Client: The target is a STAS/SEC14 domain-containing protein from a Verrucomicrobiota bacterium: MMNPEPIEYTLRSYPRFPRYWYYPKFRLATWHPTGVLTDAVADQIIEFIEMQEHDQDELFDRYTDFSGLTKVRLKVNHIFEIARRRRSAREPVNSAFFADQPVTLSIAKMYEGLMERAMITVRVFEKRETAAEWLDVPLQILYPPSKKK

The starting design is a 65-residue minibinder: MKVRKIPVKDDELIYKLNNGSTITVPIPTDDDLELLIDIDLKTGELEVYYVDKDGNETEVELKEQ

Computed backbone of the complex, before any changes:
């Protein structure tokens, strides 16, 4: 019998930040939210990123996967406040958003525009493959990690 | 807080869908009101509310263009 041989990469999970992971080999933080994206949930991604920035000396890229969302419930001004806060970052890193639905794509594109010319380079992708190519990471880590057996 | 640089008009936000449709959402004239978008991603239904400083929500009548 031939074994399937996917590469398993070391990842970190965080009890206070569910659905967030960090891959040290690739210096990549990933987020795979499900359910409703509210202002509070959007604040948690920012809190996680800022915690990682404070606790680590190394720069890291970010990947946000909107494909698991079922609803968006956001104040428009809150999105602008997040962008204003994130434009103050001084480290040149990449932030990829994956959105495969028209509405989530439009919201991600609005944020991309708000972050134009910031030190954080934001780009939006309709396919995981193109996000993986841009981030220079294996495609498999851009899918939600499997549940532990 | 006032944000006016995304819309085509000074007093409206224009939300463009991938299928070419647009939804026009008026920017509140009262600085104490915020705009809340509520989108069901399985049906594509969009609802918009004004939210006051006490958290009360009032549904905005939408016009599709």
């Amino acid at each position: 019998m031939m074994n399937p041989e996917p590469i398993e990469y070391t990842l970190r999970s965080y009890p206070r930040f569910p659905r967030y992971w960090y891959y040290p080999k690739f210096r990549l933080a990933t987020w795979h939210p499900t359910g409703v994206l509210t202002d509070a949930v959007a604040d948690q991604i920012i809190e996680f990123i800022e915690m990682q920035e404070h606790d680590q000396d190394e720069l890291f890229d970010r990947y946000t996967d909107f494909s698991g969302l079922t609803k968006v419930r956001l104040k428009v001004n809150h999105i602008f406040e997040i962008a204003r806060r994130r434009r103050s970052a001084r480290e040149p890193v990449n932030s990829a958003f994956f959105a495969d639905q028209p509405v989530t794509l439009s919201i991600a594109k609005m944020y991309e525009g708000l972050m134009e010319r910031a030190m954080i380079t934001v780009r939006v992708f309709e396919k995981r493959e193109t996000a993986a190519e841009w981030l220079d990471v294996p495609l498999q880590i851009l899918y939600p990690p499997s549940k532990k057996k | 807080m006032k944000v006016r640089k995304i819309p085509v008009k000074d007093d409206e936000l224009i939300y463009k869908l991938n299928n070419g449709s647009t939804i026009t959402v008026p920017i509140p004239t009262d600085d104490d009101l915020e705009l809340l978008i509520d989108i069901d991603l399985k049906t594509g239904e969009l609802e918009v509310y004004y939210v006051d400083k006490d958290g009360n929500e009032t549904e905005v009548e939408l016009k599709e263009q």

Where does it sit?

Consultant: Its fourth strand pairs with a target strand, with backbone hydrogen bonds running from binder Leu35, Ile37, Ile39 and loop residue Leu41 to target Val76, Leu74, Val72 and Thr70. Acidic binder side chains meet target Lys71, Arg73 and Lys75, while other residues reach the target helix spanning Pro102 to Met110. All structures and outcomes here are computed predictions, plausible but unverified by measurement.

Client: Does changing binder Glu57 to Arg improve binding?

Consultant: No, predicted binding is far worse. Glu57, on the sixth strand, forms a salt bridge with target Arg73. Arginine would put like charges together, which may be why no reliable pose emerges.

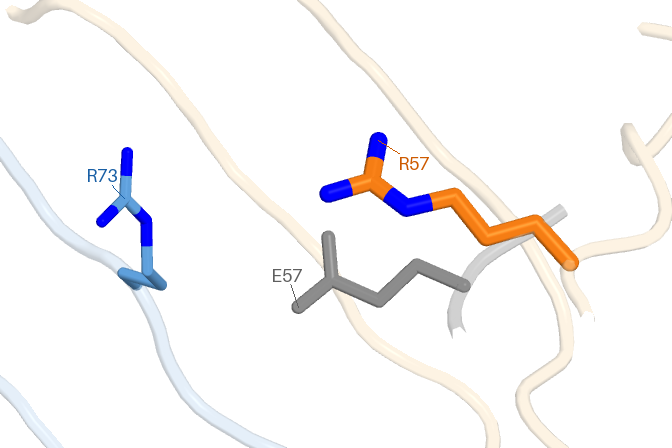
Binder Glu57 to Arg beside target Arg73, with the old side chain gray, the new one orange and the target blue. Dashes in these pictures mark polar contacts in a single prediction; a bond that most other predictions lack is treated as absent in the text.

Client: Does Asp40 to His compromise binding relative to the running best?

Consultant: Yes, it is predicted to. Binder Asp40 only grazes target Thr70 and Lys71, and the histidine design has no dependable pose, so the contacts leave the loss unexplained.

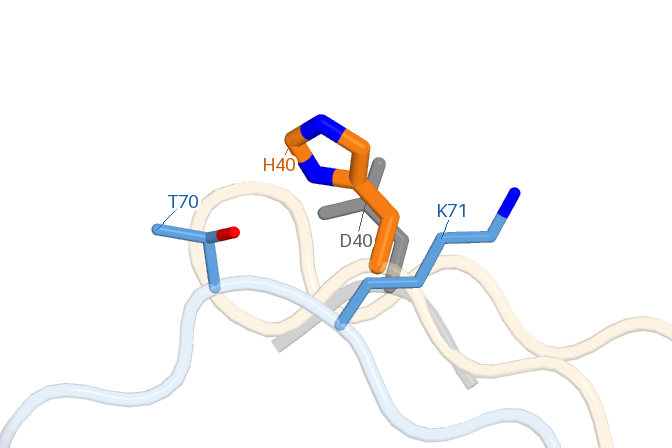
Binder Asp40 to His, with target Thr70 and Lys71.

Client: Is the design with Val3 to Lys, Tyr15 to His, Leu35 to Val and Tyr49 to Glu a gain or a loss?

Consultant: A large predicted loss, with no trustworthy placement. Binder Leu35 rests against target Val76, and a shorter, branched valine may fit poorly there. The tyrosines lie at the fringe and Val3 has no stable contact, but any of these changes could contribute. The starting design remains the running best.

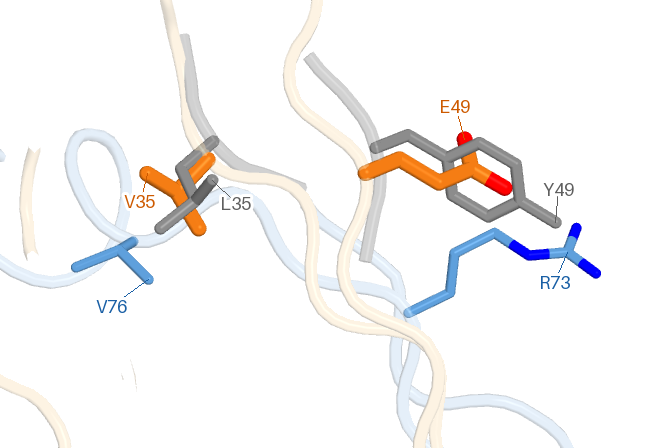
Binder Leu35 to Val and Tyr49 to Glu, with target Arg73 and Val76.

Client: Say whether Glu34 to Lys hurts or helps binding.

Consultant: It helps in the model, and is carried forward. Binder Glu34 pairs with target Lys75. Lysine still lies against that residue, but also meets target Asn77 and forms a salt bridge with target Glu81 instead. The pose shifts, giving binder Val3, Ile6 and Val8 new contacts with target Val103, Ser106 and Met110, while binder Leu35 loses its side-chain packing. The benefit may come from this reseating as much as from the new charge pair.

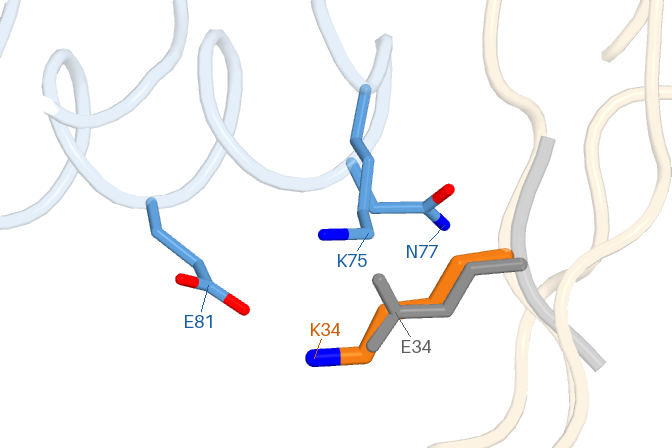
Binder Glu34 to Lys, with target Lys75, Asn77 and Glu81.

Client: Does the design with Arg4 to Lys, Lys5 to Ser, Ile6 to Phe and Asp54 to Asn lose or gain affinity?

Consultant: It gains predicted affinity and becomes the running best. On the binder's first strand, Ile6 contacts only target Ser106, whereas phenylalanine spreads over target Val103, Ser106, Ile107 and Met110. A broad ring suits that largely hydrophobic helix face, making it the likeliest cause, though it is not isolated. Binder positions 4 and 5 stay marginal, and 54 makes no lasting contact.

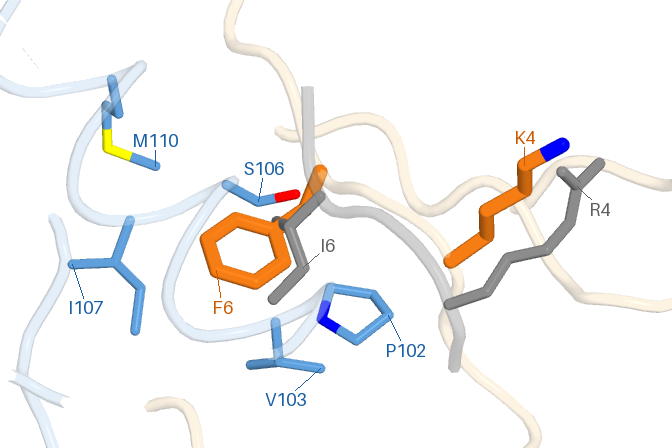
Binder Ile6 to Phe and Arg4 to Lys, with target Pro102, Val103, Ser106, Ile107 and Met110.

Client: Do Ser5 to Asn, Phe6 to Ile, Asp38 to Asn and Leu41 to Pro improve binding?

Consultant: No, they make modelled binding much worse. Ile6 gives up the ring's helix packing, and neutral Asn38 loses the salt bridges to target Lys71 and Arg73. Pro41, lacking an amide hydrogen, loses the backbone bond to target Thr70, and it no longer reaches target Leu69, Val72 or Val103. Each could be costly, while binder position 5 stays peripheral.

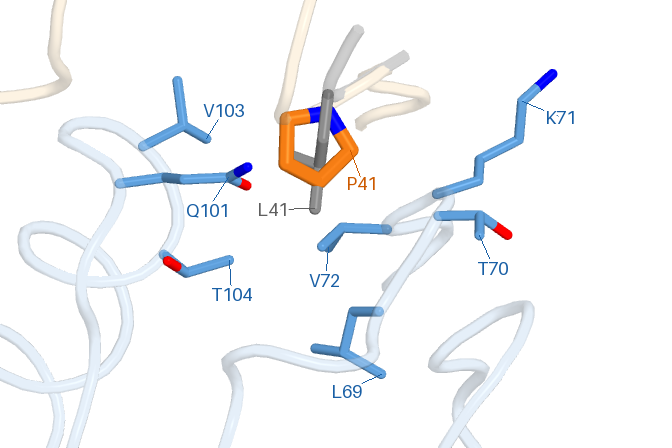
Binder Leu41 to Pro, with target residues including Leu69, Thr70, Val72 and Val103.

Client: Do Lys4 to Ile, Leu35 to Ser, Leu36 to Phe and Ile37 to Phe compromise binding?

Consultant: Yes, severely, by prediction, and no convincing pose remains. Binder residues 35 to 37 run along target Arg73 to Val76. Adjacent rings may crowd this pairing, and serine removes hydrophobic bulk, but their effects cannot be separated.

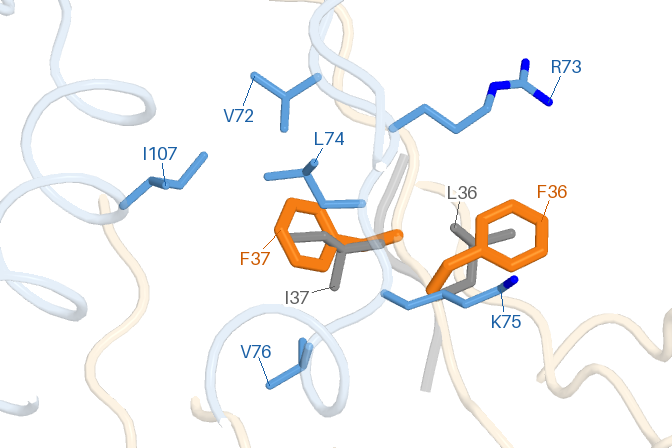
Binder Ile37 to Phe and Leu36 to Phe, with target Val72 through Val76 and Ile107.

Client: Are Pro7 to Tyr, Asp30 to Thr and Glu47 to Lys a gain or a loss, in your view?

Consultant: Seemingly a gain in computed binding, and all three are kept. None of these positions steadily touches the target, before or after. Binder Leu41 trades target Thr104 for Gln101, which hardly explains the result. Replacing proline might steady the binder's first strand, but that is conjecture.

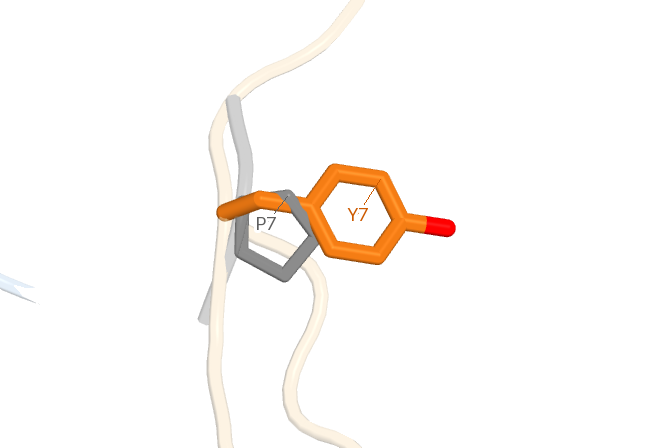
Binder Pro7 to Tyr, with no target residue close enough to draw.

Client: Say whether Leu33 to Tyr with Leu35 to Tyr hurts or helps.

Consultant: It hurts predicted binding badly. Binder position 33 only brushes target Asn77 either way. Tyr35 keeps the backbone pairing with target Val76 but loses the hydrogen bond to target Asn77, suggesting that the bulkier ring disturbs this end of the strand.

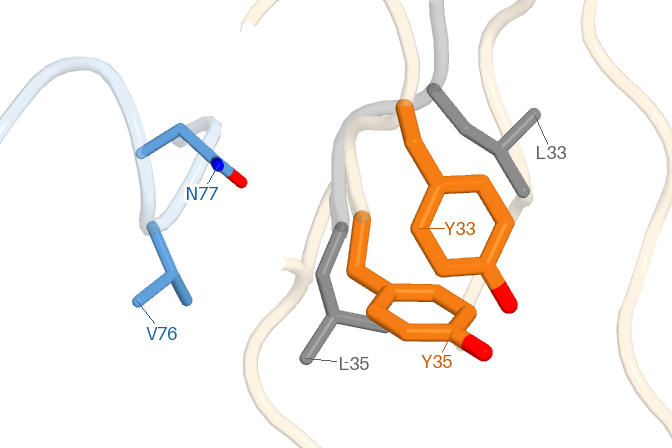
Binder Leu35 to Tyr and Leu33 to Tyr, with target Val76 and Asn77.

Client: Does Lys4 to His lose or gain affinity relative to the running best?

Consultant: Neither, as modelled, so Lys4 stays. Histidine settles against target Pro102, which lysine merely skims, and binder Ser5 joins it there. Meanwhile binder Phe6 loses target Val103, so the changes may cancel.

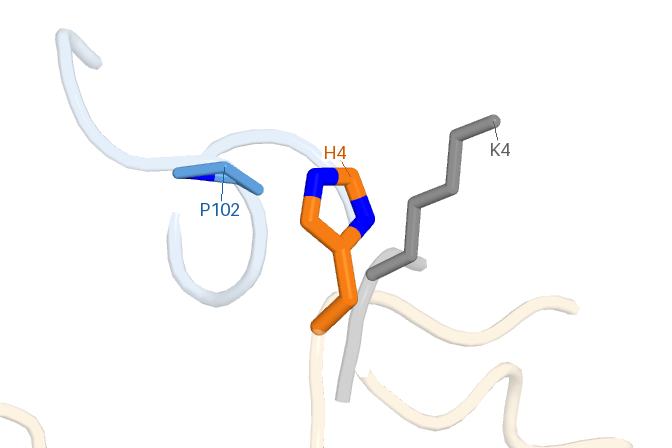
Binder Lys4 to His, with target Pro102.

Client: Do Leu36 to Ala, Asp38 to Ser and Leu41 to Gln improve binding?

Consultant: No, expected binding falls sharply. Ala36 reaches target Lys75 but no longer Arg73 or Leu74, and Ser38 forfeits the salt bridges. Gln41 adds a hydrogen bond to the backbone of target Leu69 but sheds packing against target Leu69, Lys71, Val72 and Val103. The new polar bond apparently cannot repay the combined losses.

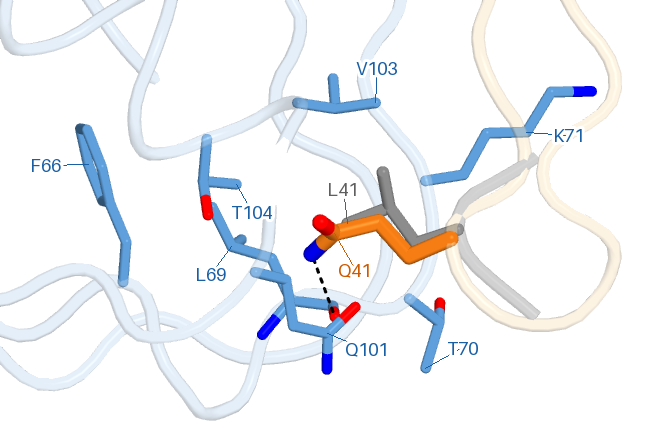
Binder Leu41 to Gln, with target residues including Leu69, Thr70, Gln101 and Val103.

Client: Do Leu35 to Thr and Leu36 to Tyr compromise binding?

Consultant: Yes, the predicted drop is large. Thr35 loses the hydrogen bond to target Asn77, and Tyr36 loses contact with target Arg73. Binder loop residues Ile27 and Pro28 also release target Phe80 and Asn77, so the disturbance seems to spread beyond the strand.

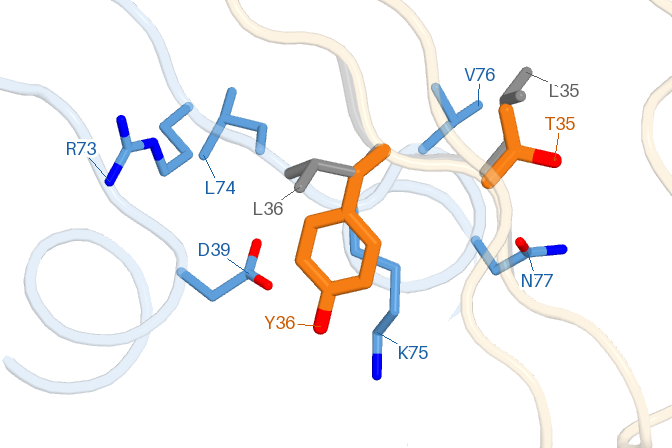
Binder Leu36 to Tyr and Leu35 to Thr, with target Asp39 and Arg73 through Asn77.

Client: Is the design with Phe6 to Pro, Leu33 to Tyr, Leu35 to Phe and Ile39 to Val a gain or a loss?

Consultant: A heavy loss in the prediction, with no settled pose. Proline removes the ring covering the target helix and cannot donate a backbone hydrogen bond, which may cost the link to target Ser106. Position 35 again receives an aromatic, and position 39 shortens beside target Val103, so the blame may be shared.

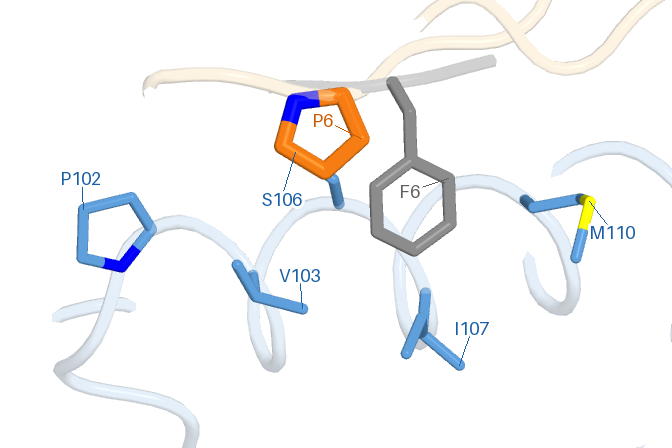
Binder Phe6 to Pro, with target Pro102, Val103, Ser106, Ile107 and Met110.

Client: Say whether Lys4 to Ala, Lys34 to Glu, Leu41 to Ala and Glu57 to Asp hurt or help.

Consultant: They hurt computed binding. Ala41 keeps the backbone bond to target Thr70 but is too short to reach leucine's other neighbors. Glu34 pairs with target Lys75 again, undoing an earlier gain. Asp57 still bridges to target Arg73 and Ala4 stays marginal, so binder positions 41 and 34 are the likelier causes.

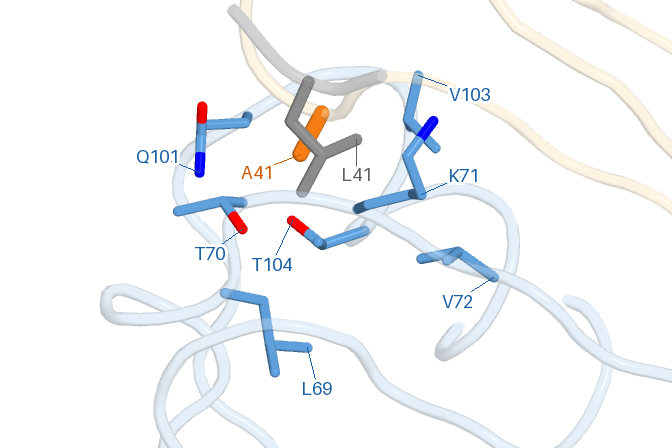
Binder Leu41 to Ala, with target Leu69 through Val72, Gln101, Val103 and Thr104.

Client: With Leu13 to Met, Leu35 to His, Leu36 to Trp and Leu41 to Asp, is affinity lost or gained?

Consultant: Much predicted affinity is lost. Met13 gains packing against target Val76 and Met110, and His35 and Trp36 retain their predecessors' partners. Asp41, however, brings a charge to a largely hydrophobic spot and loses target Leu69, Lys71, Val72 and Val103. The links from binder Glu57 to target Arg73 and from binder Pro28 to target Asn77 also vanish, so aspartate may not act alone.

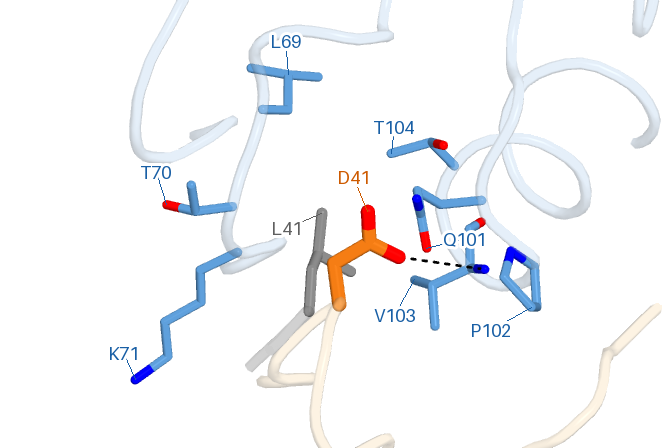
Binder Leu41 to Asp, with target Leu69 through Lys71 and Gln101 through Thr104.

Client: Do Glu12 to Lys and Tyr15 to Phe improve binding?

Consultant: Yes, in the model, and this becomes the running best. Both sit on the binder's second strand, with no persistent target contact before or after. Binder Ile37 moves its packing from target Leu74 to Val76, and binder Phe6 loses target Val103. These shifts offer no clear explanation.

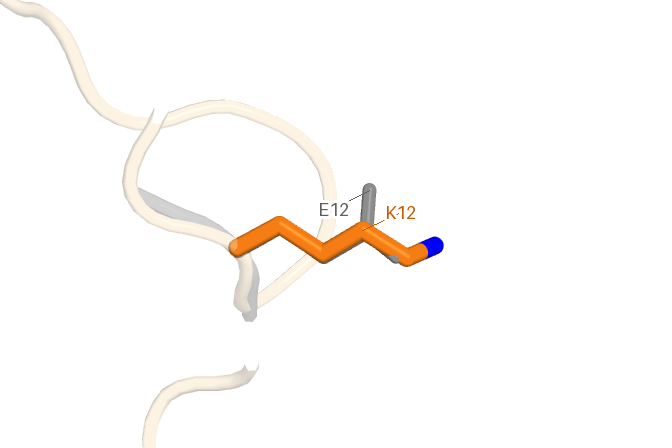
Binder Glu12 to Lys, with no target residue near enough to show.

Client: Do Leu13 to Lys, Ile37 to Val, Ile39 to Val and Leu41 to Phe compromise binding?

Consultant: Yes, predicted binding is far weaker. Phe41 keeps leucine's contacts and adds target Thr104, and Val39 keeps its partners too. But Val37 no longer reaches target Val76, which charged Lys13 now lies against. Binder Phe6 also exchanges target Met110 for Val103, and binder Pro28 loses target Asn77. Poorer hydrophobic cover around target Val76 is one possible cause.

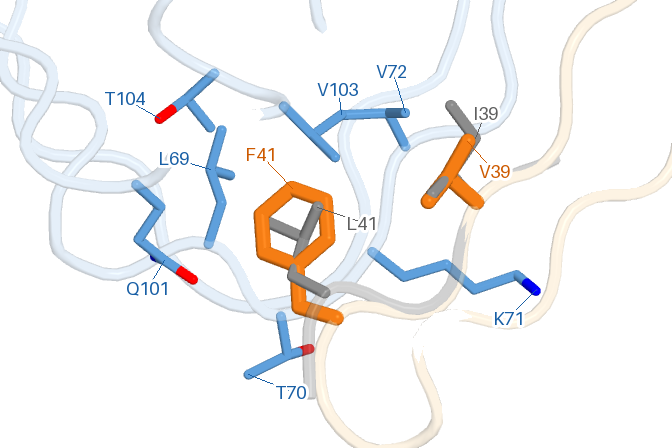
Binder Leu41 to Phe and Ile39 to Val, with target Leu69 through Val72, Gln101, Val103 and Thr104.

Client: Which design is best overall?

Consultant: The one carrying Arg4 to Lys, Lys5 to Ser, Ile6 to Phe, Pro7 to Tyr, Glu12 to Lys, Tyr15 to Phe, Asp30 to Thr, Glu34 to Lys, Glu47 to Lys and Asp54 to Asn. Its interface is confidently modelled, and it is predicted to bind far better than the start: MKVKSFYVKDDKLIFKLNNGSTITVPIPTTDDLKLLIDIDLKTGELKVYYVDKNGNETEVELKEQ

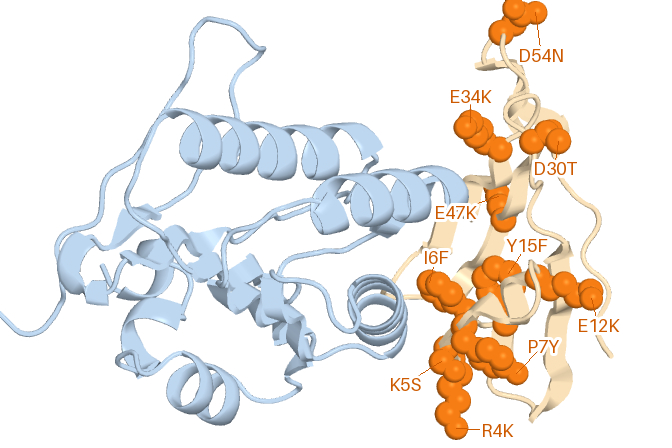
The whole final complex, with the target pale blue, the binder pale orange and side chains that differ from the start as orange spheres.

Client: What does this target want from a binder?

Consultant: The predictions favor a strand paired along target Thr70 to Val76, bearing aliphatic side chains: binder Leu35, Leu36, Ile37 and Ile39, followed by Leu41 reaching target Leu69, Val72 and Val103. They favor acids at binder positions 38 and 57, facing the basic patch of target Lys71 and Arg73, but lysine at 34, within reach of target Glu81. Against the helices, they favor a broad hydrophobic group such as binder Phe6 over target Ile107 and Met110, with binder Val8 and Ile27 covering target Phe80.

They argue against arginine at binder position 57, histidine at 40, proline at 6 or 41, small or polar residues at 41, and either aromatic or smaller residues at 35 to 37. Most of those warnings come from combined substitutions, so they are firmer for the region than for any single position. Overall, the predictions favor preserving the strand's aliphatic core and varying the residues around it.